Biochemist: The target is a bacterial type II toxin-antitoxin system RelE/ParE family toxin: MSYKIIPTEYFKQQVRRLQKSYPHIRNDLKGLSKILRQNHKAGRALGRGIYKIRLKSSDIPKGKRGGYRVITYVVDEEQKIRLLTIYIKPKKTTITDDEIMRIVQKEGLI

The starting nanobody, numbered sequentially along its chain, is: EVQLVESGGGVVQPGGSLRLSCVASRIDYTLGAIAWYRQTPGNQRDWLATIYRNGETYYADSVKGRFTVSRDNAKNTVYLQMNSLRPEDTALYYCRDLFYNYWGQGTLVTVSS

Modelled complex:
């Protein structure tokens, strides 16, 4: 059974910003779709159906730390996975619950 | 503490219609994403429909085309319009704040001739 993957407007905005420095991000995101089709709750659970997924960036040199972090919101009743945001380590080290809540509110998902 | 309050349940003949309402117990709480469920004795709650604050709606296949979820933001109220009701729609109906998991006590709908 396949959940539908829905990028939020905020997620799309973040991809556009990252693409300026990480030109292969959209190709790297194909790997995310494969992960989520196999496991709609992939990554570390943050509570309330929210997950954090690590995704390798082909634009980070081999041997260096980093990669994308994708925040998802999963609603089992609707079989939907919403992509809330994406960031890249080490440029951004963490995301707070308050930042996630602001995104959820802005997207009208609460 | 926030609780949701359902209303509008009652007894109706097959083929009839009812409109259920969902409000918050606190006047200062703005409803977010609201989902409707129903439950018959001895069974789990079945998801029926969801409406998000941005207006997006989703429906279970079992009620698609017969039930419509809507919201009136000025009244801070979510509605479930139920048309073409059948005896198998008889259940206790709940609304739920989807993200914060606030529930109501339920409103009974009975479809019987």
């Amino acid at each position: 059974m396949s959940y539908k993957i829905i990028p939020t407007e905020y997620f799309k905005q973040q991809v556009r910003r990252l693409q300026k420095s990480y030109p292969h991000i959209r190709n790297d995101l194909k790997g995310l779709s494969k992960i989520l089709r196999q496991n709609h709750k992939a990554g570390r659970a943050l509570g309330r159906g929210i997950y954090k997924i690590r995704l390798k960036s082909s634009d980070i040199p081999k041997g260096k730390r980093g990669g994308y972090r994708v925040i998802t919101y999963v609603v089992d009743e609707e079989q939907k996975i919403r992509l809330l945001t994406i960031y890249i380590k080490p440029k951004k080290t963490t995301i707070t619950d308050d930042e996630i809540m602001r995104i959820v509110q802005k997207e009208g998902l609460i | 503490e926030v609780q949701l309050v359902e209303s509008g349940g009652g007894v109706v003949q097959p083929g009839g219609s009812l409109r259920l309402s969902c409000v918050a117990s606190r006047i200062d709480y703005t409803l977010g994403a609201i989902a409707w469920y129903r439950q018959t004795p001895g069974n789990q709650r079945d998801w029926l429909a969801t409406i998000y604050r941005n207006g997006e709606t989703y429906y279970a296949d079992s009620v698609k085309g017969r039930f419509t979820v809507s919201r009136d933001n000025a009244k801070n109220t979510v509605y479930l319009q139920m048309n073409s009701l059948r005896p198998e729609d008889t259940a206790l109906y709940y609304c739920r704040d989807l993200f914060y998991n606030y529930w109501g006590q339920g409103t009974l709908v009975t479809v019987s001739s």

Structural biologist: Every structure here, and every gain, loss or tie in binding, is computed rather than measured.

Biochemist: The binder's Tyr100, in CDR3, rests against target Arg48. By your best estimate, does Tyr100Ile strengthen, weaken or preserve binding?

Structural biologist: Weakens it, by this estimate. Ile100 finds no lasting contact, although binder Asn54 now meets target Gly108. A short, branched side chain probably cannot reach Arg48. The starting design remains our template, the best so far.

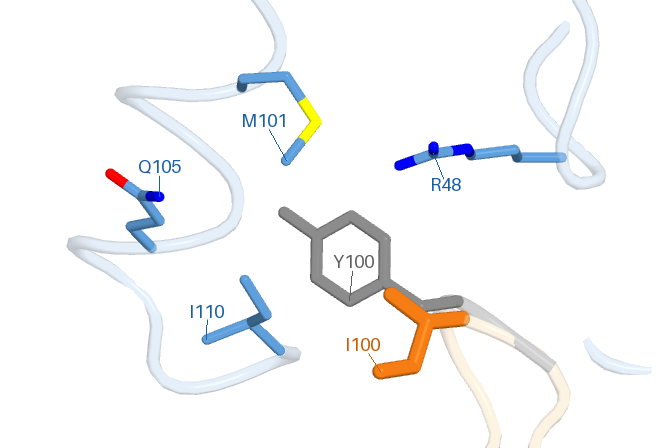
Tyr100Ile near target Arg48 and Met101, with the old side chain gray, the new one orange and target residues blue. Dashes in these pictures mark polar contacts in a single prediction; the description keeps to bonds found in a majority of the models.

Biochemist: Gly32 in CDR1 grazes target Ile110, and Arg96 in CDR3 forms a salt bridge with target Glu77. Do Gly32Leu and Arg96Tyr together improve or worsen binding?

Structural biologist: They worsen predicted binding greatly, and no reliable complex emerges. Losing the charge pair or crowding the glycine's position could each be responsible.

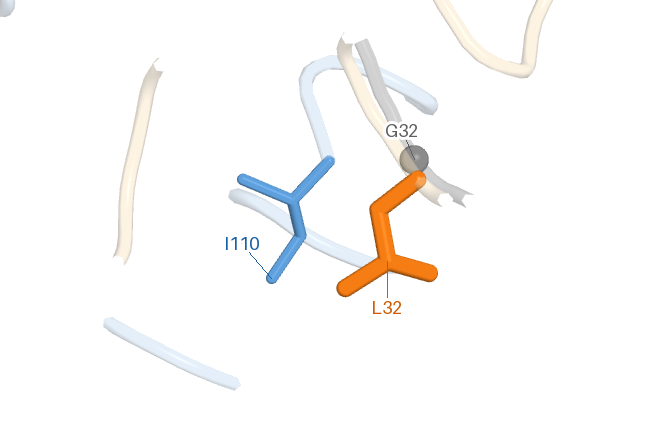
Gly32Leu beside target Ile110.

Biochemist: Tyr52 in CDR2 hydrogen-bonds to target Glu78 and Arg82 and lies against Leu109. Tyr52Trp with Gly32Leu: keep or toss?

Structural biologist: Toss; predicted binding falls sharply, with no trustworthy placement. Tryptophan is bulkier and lacks the hydroxyl, but Leu32 could also be the trouble.

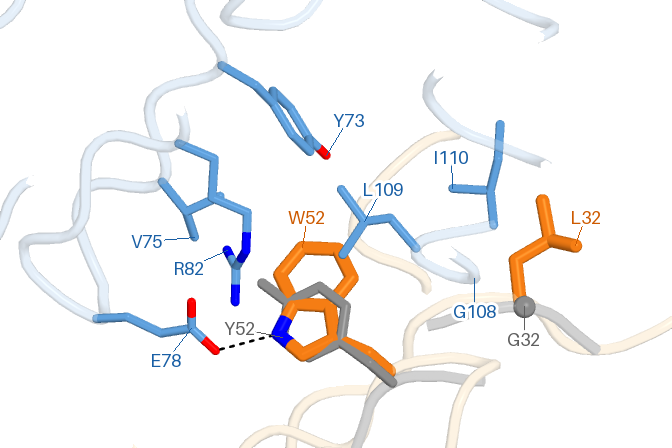
Tyr52Trp and Gly32Leu near target Glu78, Arg82 and Ile110.

Biochemist: Asn54 in CDR2 only brushes target Glu107 and Gly108. With Asn54Glu, plus Arg96Lys at the Glu77 salt bridge, is binding stronger or weaker?

Structural biologist: Much weaker, as modelled, and the pose is uncertain. Lysine keeps the charge but may miss arginine's geometry, while Glu54 may repel target Glu107.

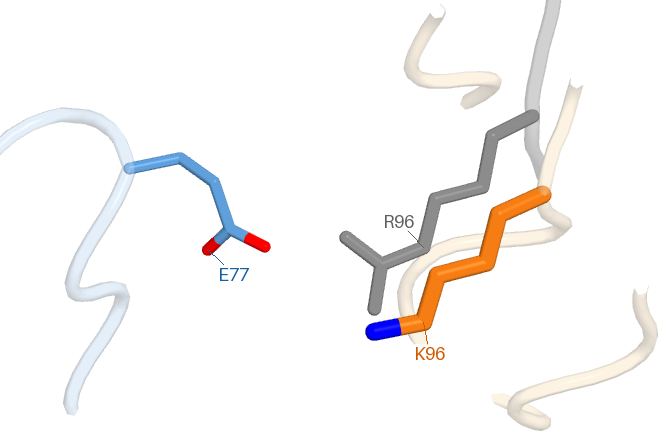
Arg96Lys beside target Glu77.

Biochemist: Glu56 in CDR2 pairs with target Arg82, and Tyr100 leans on target Arg48. Where does Glu56Ser with Tyr100Trp land relative to the template?

Structural biologist: On par in the prediction, so the template stays. Ser56 loses the salt bridge, while Trp100 touches target Arg48 and Met101. The changes may offset each other, or both may matter little.

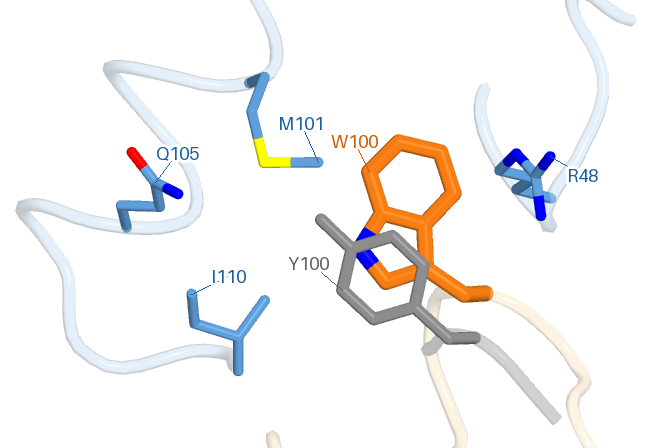
Tyr100Trp near target Arg48 and Met101.

Biochemist: How does binding shift, if at all, when Tyr100Met alone replaces that ring against target Arg48?

Structural biologist: Predicted binding hardly shifts, and the template is unchanged. Met100 still lies against Arg48. Considering isoleucine and tryptophan too, reach seems more important here than aromaticity.

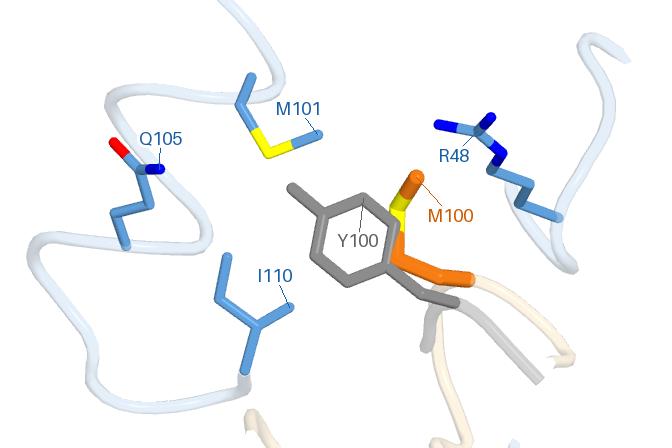
Tyr100Met near target Arg48 and Met101.

Biochemist: Tyr52Phe removes just the hydroxyl from the residue bonding to target Glu78 and Arg82. Would you estimate that binding strengthens, weakens or holds?

Structural biologist: It weakens greatly, by this estimate, leaving no dependable pose. This substitution comes alone, so the hydroxyl seems essential in this template, presumably because a bare ring leaves those charged neighbors unsatisfied.

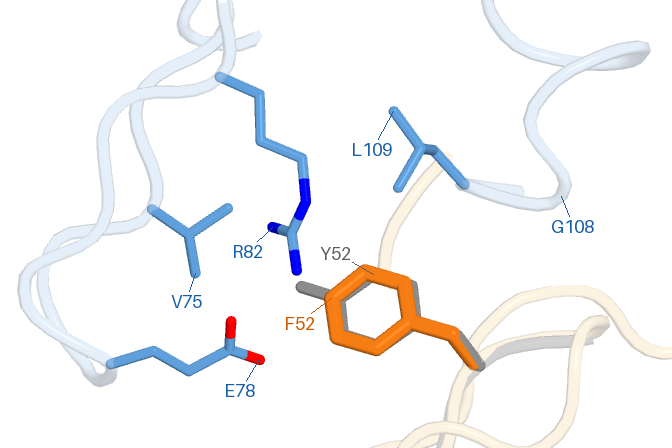
Tyr52Phe, overlaid on the earlier design's pose, near target Glu78 and Arg82.

Biochemist: Phe99 in CDR3 nestles among target Arg48, Ile50, Tyr73, Met101, Val104 and Ile110, its backbone hydrogen-bonding to Arg48. Does Phe99Leu, with Arg96Asn at the Glu77 salt bridge, improve or worsen binding?

Structural biologist: The pair worsens it severely in the prediction, and the binder has no convincing position. Leucine may underfill that largely hydrophobic pocket, and asparagine has no charge for Glu77.

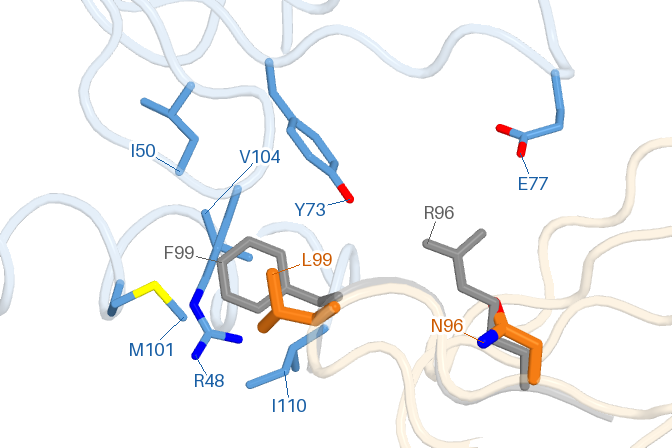
Phe99Leu and Arg96Asn near target Ile50, Tyr73, Glu77 and Met101.

Biochemist: Arg53 in CDR2 skims target Gly108 and Ile110. Arg53Ile, with Phe99Tyr in the pocket: keep or toss?

Structural biologist: Toss; computed binding worsens. Ile53 settles against target Ile110, but Tyr99 loses target Ile50 while keeping the other pocket contacts. A hydroxyl may sit poorly in such greasy surroundings.

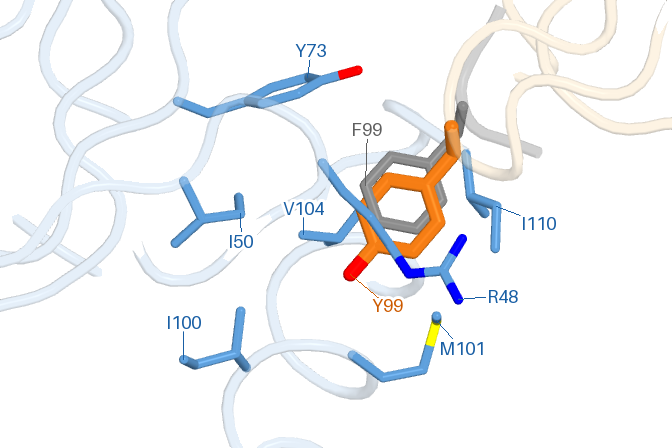
Phe99Tyr among target Arg48, Ile50, Tyr73 and Met101.

Biochemist: Leu98 in CDR3 has only glancing contact with target Tyr73, Val75 and Glu78. Is Leu98Tyr stronger or weaker?

Structural biologist: Neither; it is predicted to be about equal. Tyr98 lies against target Val75 and Glu77 and hydrogen-bonds to the latter. These contacts don't explain the tie, and the template stands.

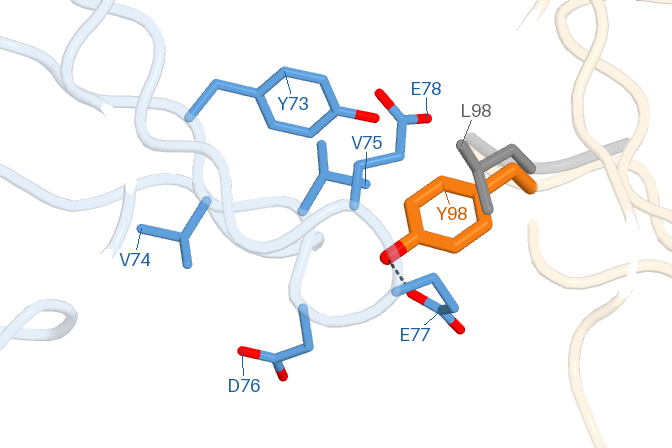
Leu98Tyr near target Val75 and Glu77.

Biochemist: Take Arg53, lightly touching target Gly108 and Ile110, and the pocket residue Phe99 again. Where does Arg53Tyr with Phe99Tyr land?

Structural biologist: Below the template, as computed. Tyr53 makes a backbone hydrogen bond with target Ile110, but Tyr99 loses target Ile50, Ile110 and the bond to Arg48. Both Tyr99 variants decline, which casts suspicion on it without isolating it.

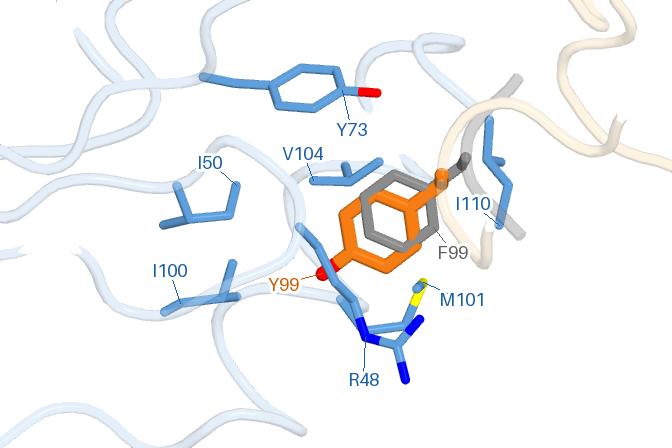
Phe99Tyr among target Arg48, Ile50, Met101 and Ile110.

Biochemist: Thr50 in CDR2 hydrogen-bonds to target Glu78. How does binding shift, if at all, with Thr50Leu?

Structural biologist: It is predicted to shift far upward, making this the new template. Leu50 trades the hydrogen bond for packing against Glu78. Binder Arg53 and Asn54 gain hydrogen bonds to the backbone of target Ile110 and Gly108, respectively, though Phe99 loses target Val104. Leucine probably covers the glutamate's nonpolar stem and reseats CDR2 against the target's C-terminal loop.

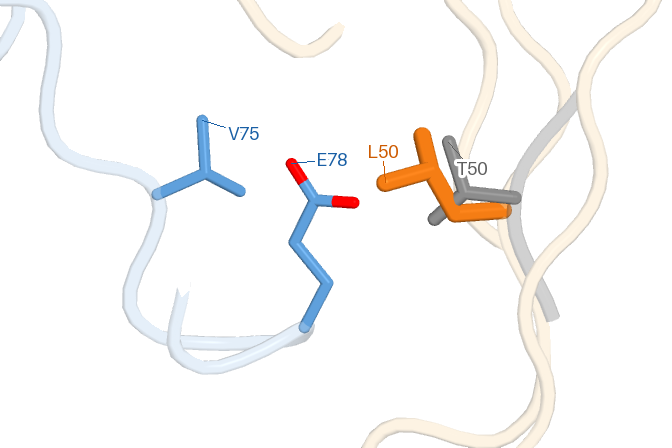
Thr50Leu beside target Val75 and Glu78.

Biochemist: Tyr52 now bonds to target Glu78 and touches Leu109, while Arg53 holds the backbone of target Gly108 and Ile110. What is your estimate for Tyr52Asn with Arg53Gly?

Structural biologist: Binding weakens greatly, by this estimate. Asn52 makes only faint contacts, and Gly53 retains just the Gly108 backbone bond. Binder Tyr37, Asn54 and Leu98 also lose contacts, despite gains by Tyr58 and Tyr100. Shrinking both side chains probably removes support this template needs.

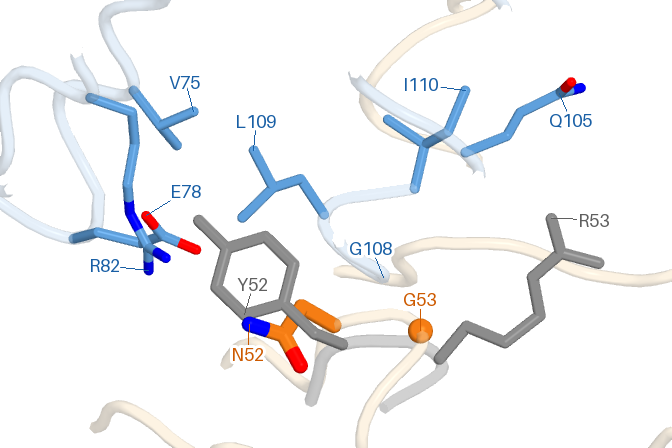
Tyr52Asn and Arg53Gly near target Glu78, Gly108 and Ile110.

Biochemist: Tyr58 in CDR2 lies across target Glu78 and Lys80 and bonds to Arg82, while Phe99 fills its pocket. Do Tyr58Trp and Phe99Thr improve or worsen binding?

Structural biologist: They worsen it drastically in the prediction, with no credible pose. Small, polar threonine seems ill suited to the pocket, though losing Tyr58's hydroxyl may contribute.

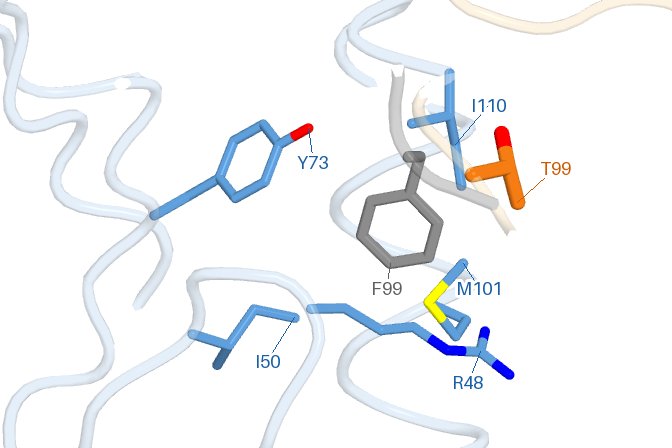
Phe99Thr among target Ile50, Tyr73, Met101 and Ile110.

Biochemist: Tyr52 contacts target Glu78 and Leu109, and Tyr100 contacts target Arg48. Tyr52Asn with Tyr100Phe: keep or toss?

Structural biologist: Toss; modelled binding drops steeply. Asn52 bonds to Glu78 but leaves Leu109, and Phe100 moves from Arg48 to target Met101. Binder Tyr37, Asn54 and Leu98 lose the same contacts as in the earlier Asn52 step, suggesting this template depends on Tyr52's ring.

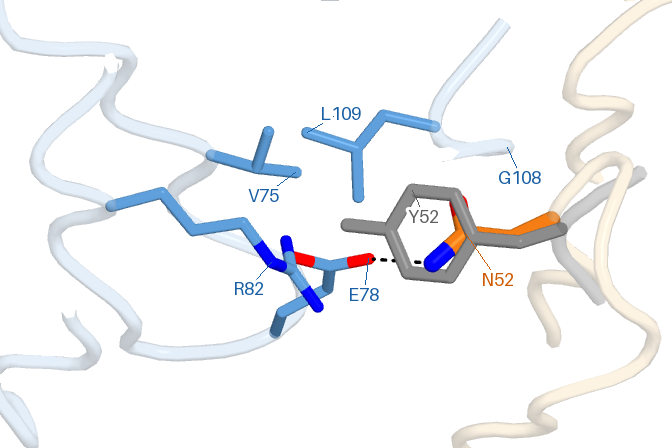
Tyr52Asn near target Glu78, Arg82 and Leu109.

Biochemist: Ala33 in CDR1 sits loosely by target Leu109 and Ile110, and Leu98 now rests on target Val75. Is Ala33Leu with Leu98Arg stronger or weaker?

Structural biologist: Stronger, as predicted, and it becomes the template. Arg98 forms a salt bridge with target Glu77, while Leu33 only skims target Tyr73, Val75, Leu109 and Ile110. Binder Tyr52 gains packing against target Arg82, and Leu50 slips off Glu78. The charge pair is a plausible cause, but neither substitution appears alone.

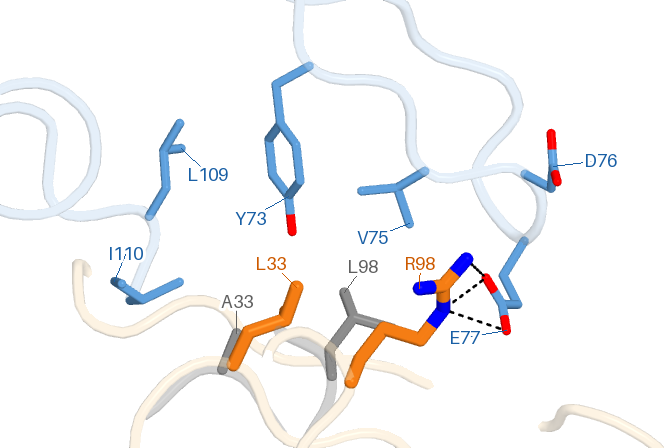
Leu98Arg and Ala33Leu near target Val75, Glu77 and Ile110.

Biochemist: In this template, Tyr52 bonds to target Glu78 and Arg82 and touches Leu109, and Arg53 still holds target Gly108 and Ile110. Where does Tyr52Asn with Arg53Gly land here?

Structural biologist: Above the template, by prediction, so both are carried forward. Asn52 again makes little contact, and Gly53 keeps the Gly108 bond. But binder Leu33 now presses against target Val75 and Ile110, and Leu50 returns to Glu78, while Tyr37 and Arg96 lose their bonds to target Glu77.

This pair was strongly unfavorable before Leu33 and Arg98 arrived. Perhaps the smaller residues let the leucines settle in, while Arg98 holds Glu77.

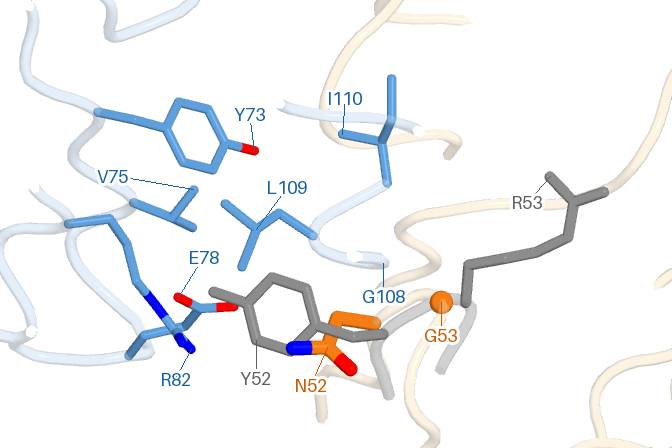
Tyr52Asn and Arg53Gly near target Val75, Glu78, Gly108 and Ile110.

Biochemist: Which design is best overall?

Structural biologist: That one, combining Ala33Leu, Thr50Leu, Tyr52Asn, Arg53Gly and Leu98Arg. It has a confidently modelled interface and is predicted to bind far better than the start: EVQLVESGGGVVQPGGSLRLSCVASRIDYTLGLIAWYRQTPGNQRDWLALINGNGETYYADSVKGRFTVSRDNAKNTVYLQMNSLRPEDTALYYCRDRFYNYWGQGTLVTVSS

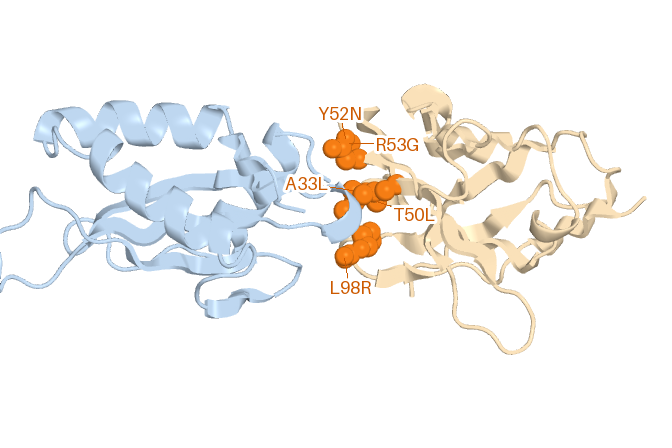
The final complex, with the target pale blue, the binder pale orange and side chains that differ from the start as orange spheres.

Biochemist: So what does this target want from a binder?

Structural biologist: The predictions favor phenylalanine at binder position 99, in the pocket lined by target Ile50, Tyr73, Met101 and Ile110, and a long or aromatic side chain at 100 that reaches target Arg48. They favor leucine at 50 against target Glu78 and, in the final setting, at 33 against target Val75 and Ile110.

Around that packing, they favor arginine facing target Glu77, supplied first by position 96 and finally by 98. Binder Gly53 and Asn54 hold the backbone of the target's C-terminal loop, Tyr58 covers target Glu78 and Lys80, and Glu56 pairs with target Arg82, though that bridge may be dispensable.

They argue against isoleucine at 100. Every variant replacing Phe99, Arg96 or Gly32 also fares worse, although always alongside another substitution. Finally, avoid shrinking positions 52 and 53 without support elsewhere: the predictions favor that only once Leu33 and Arg98 are present.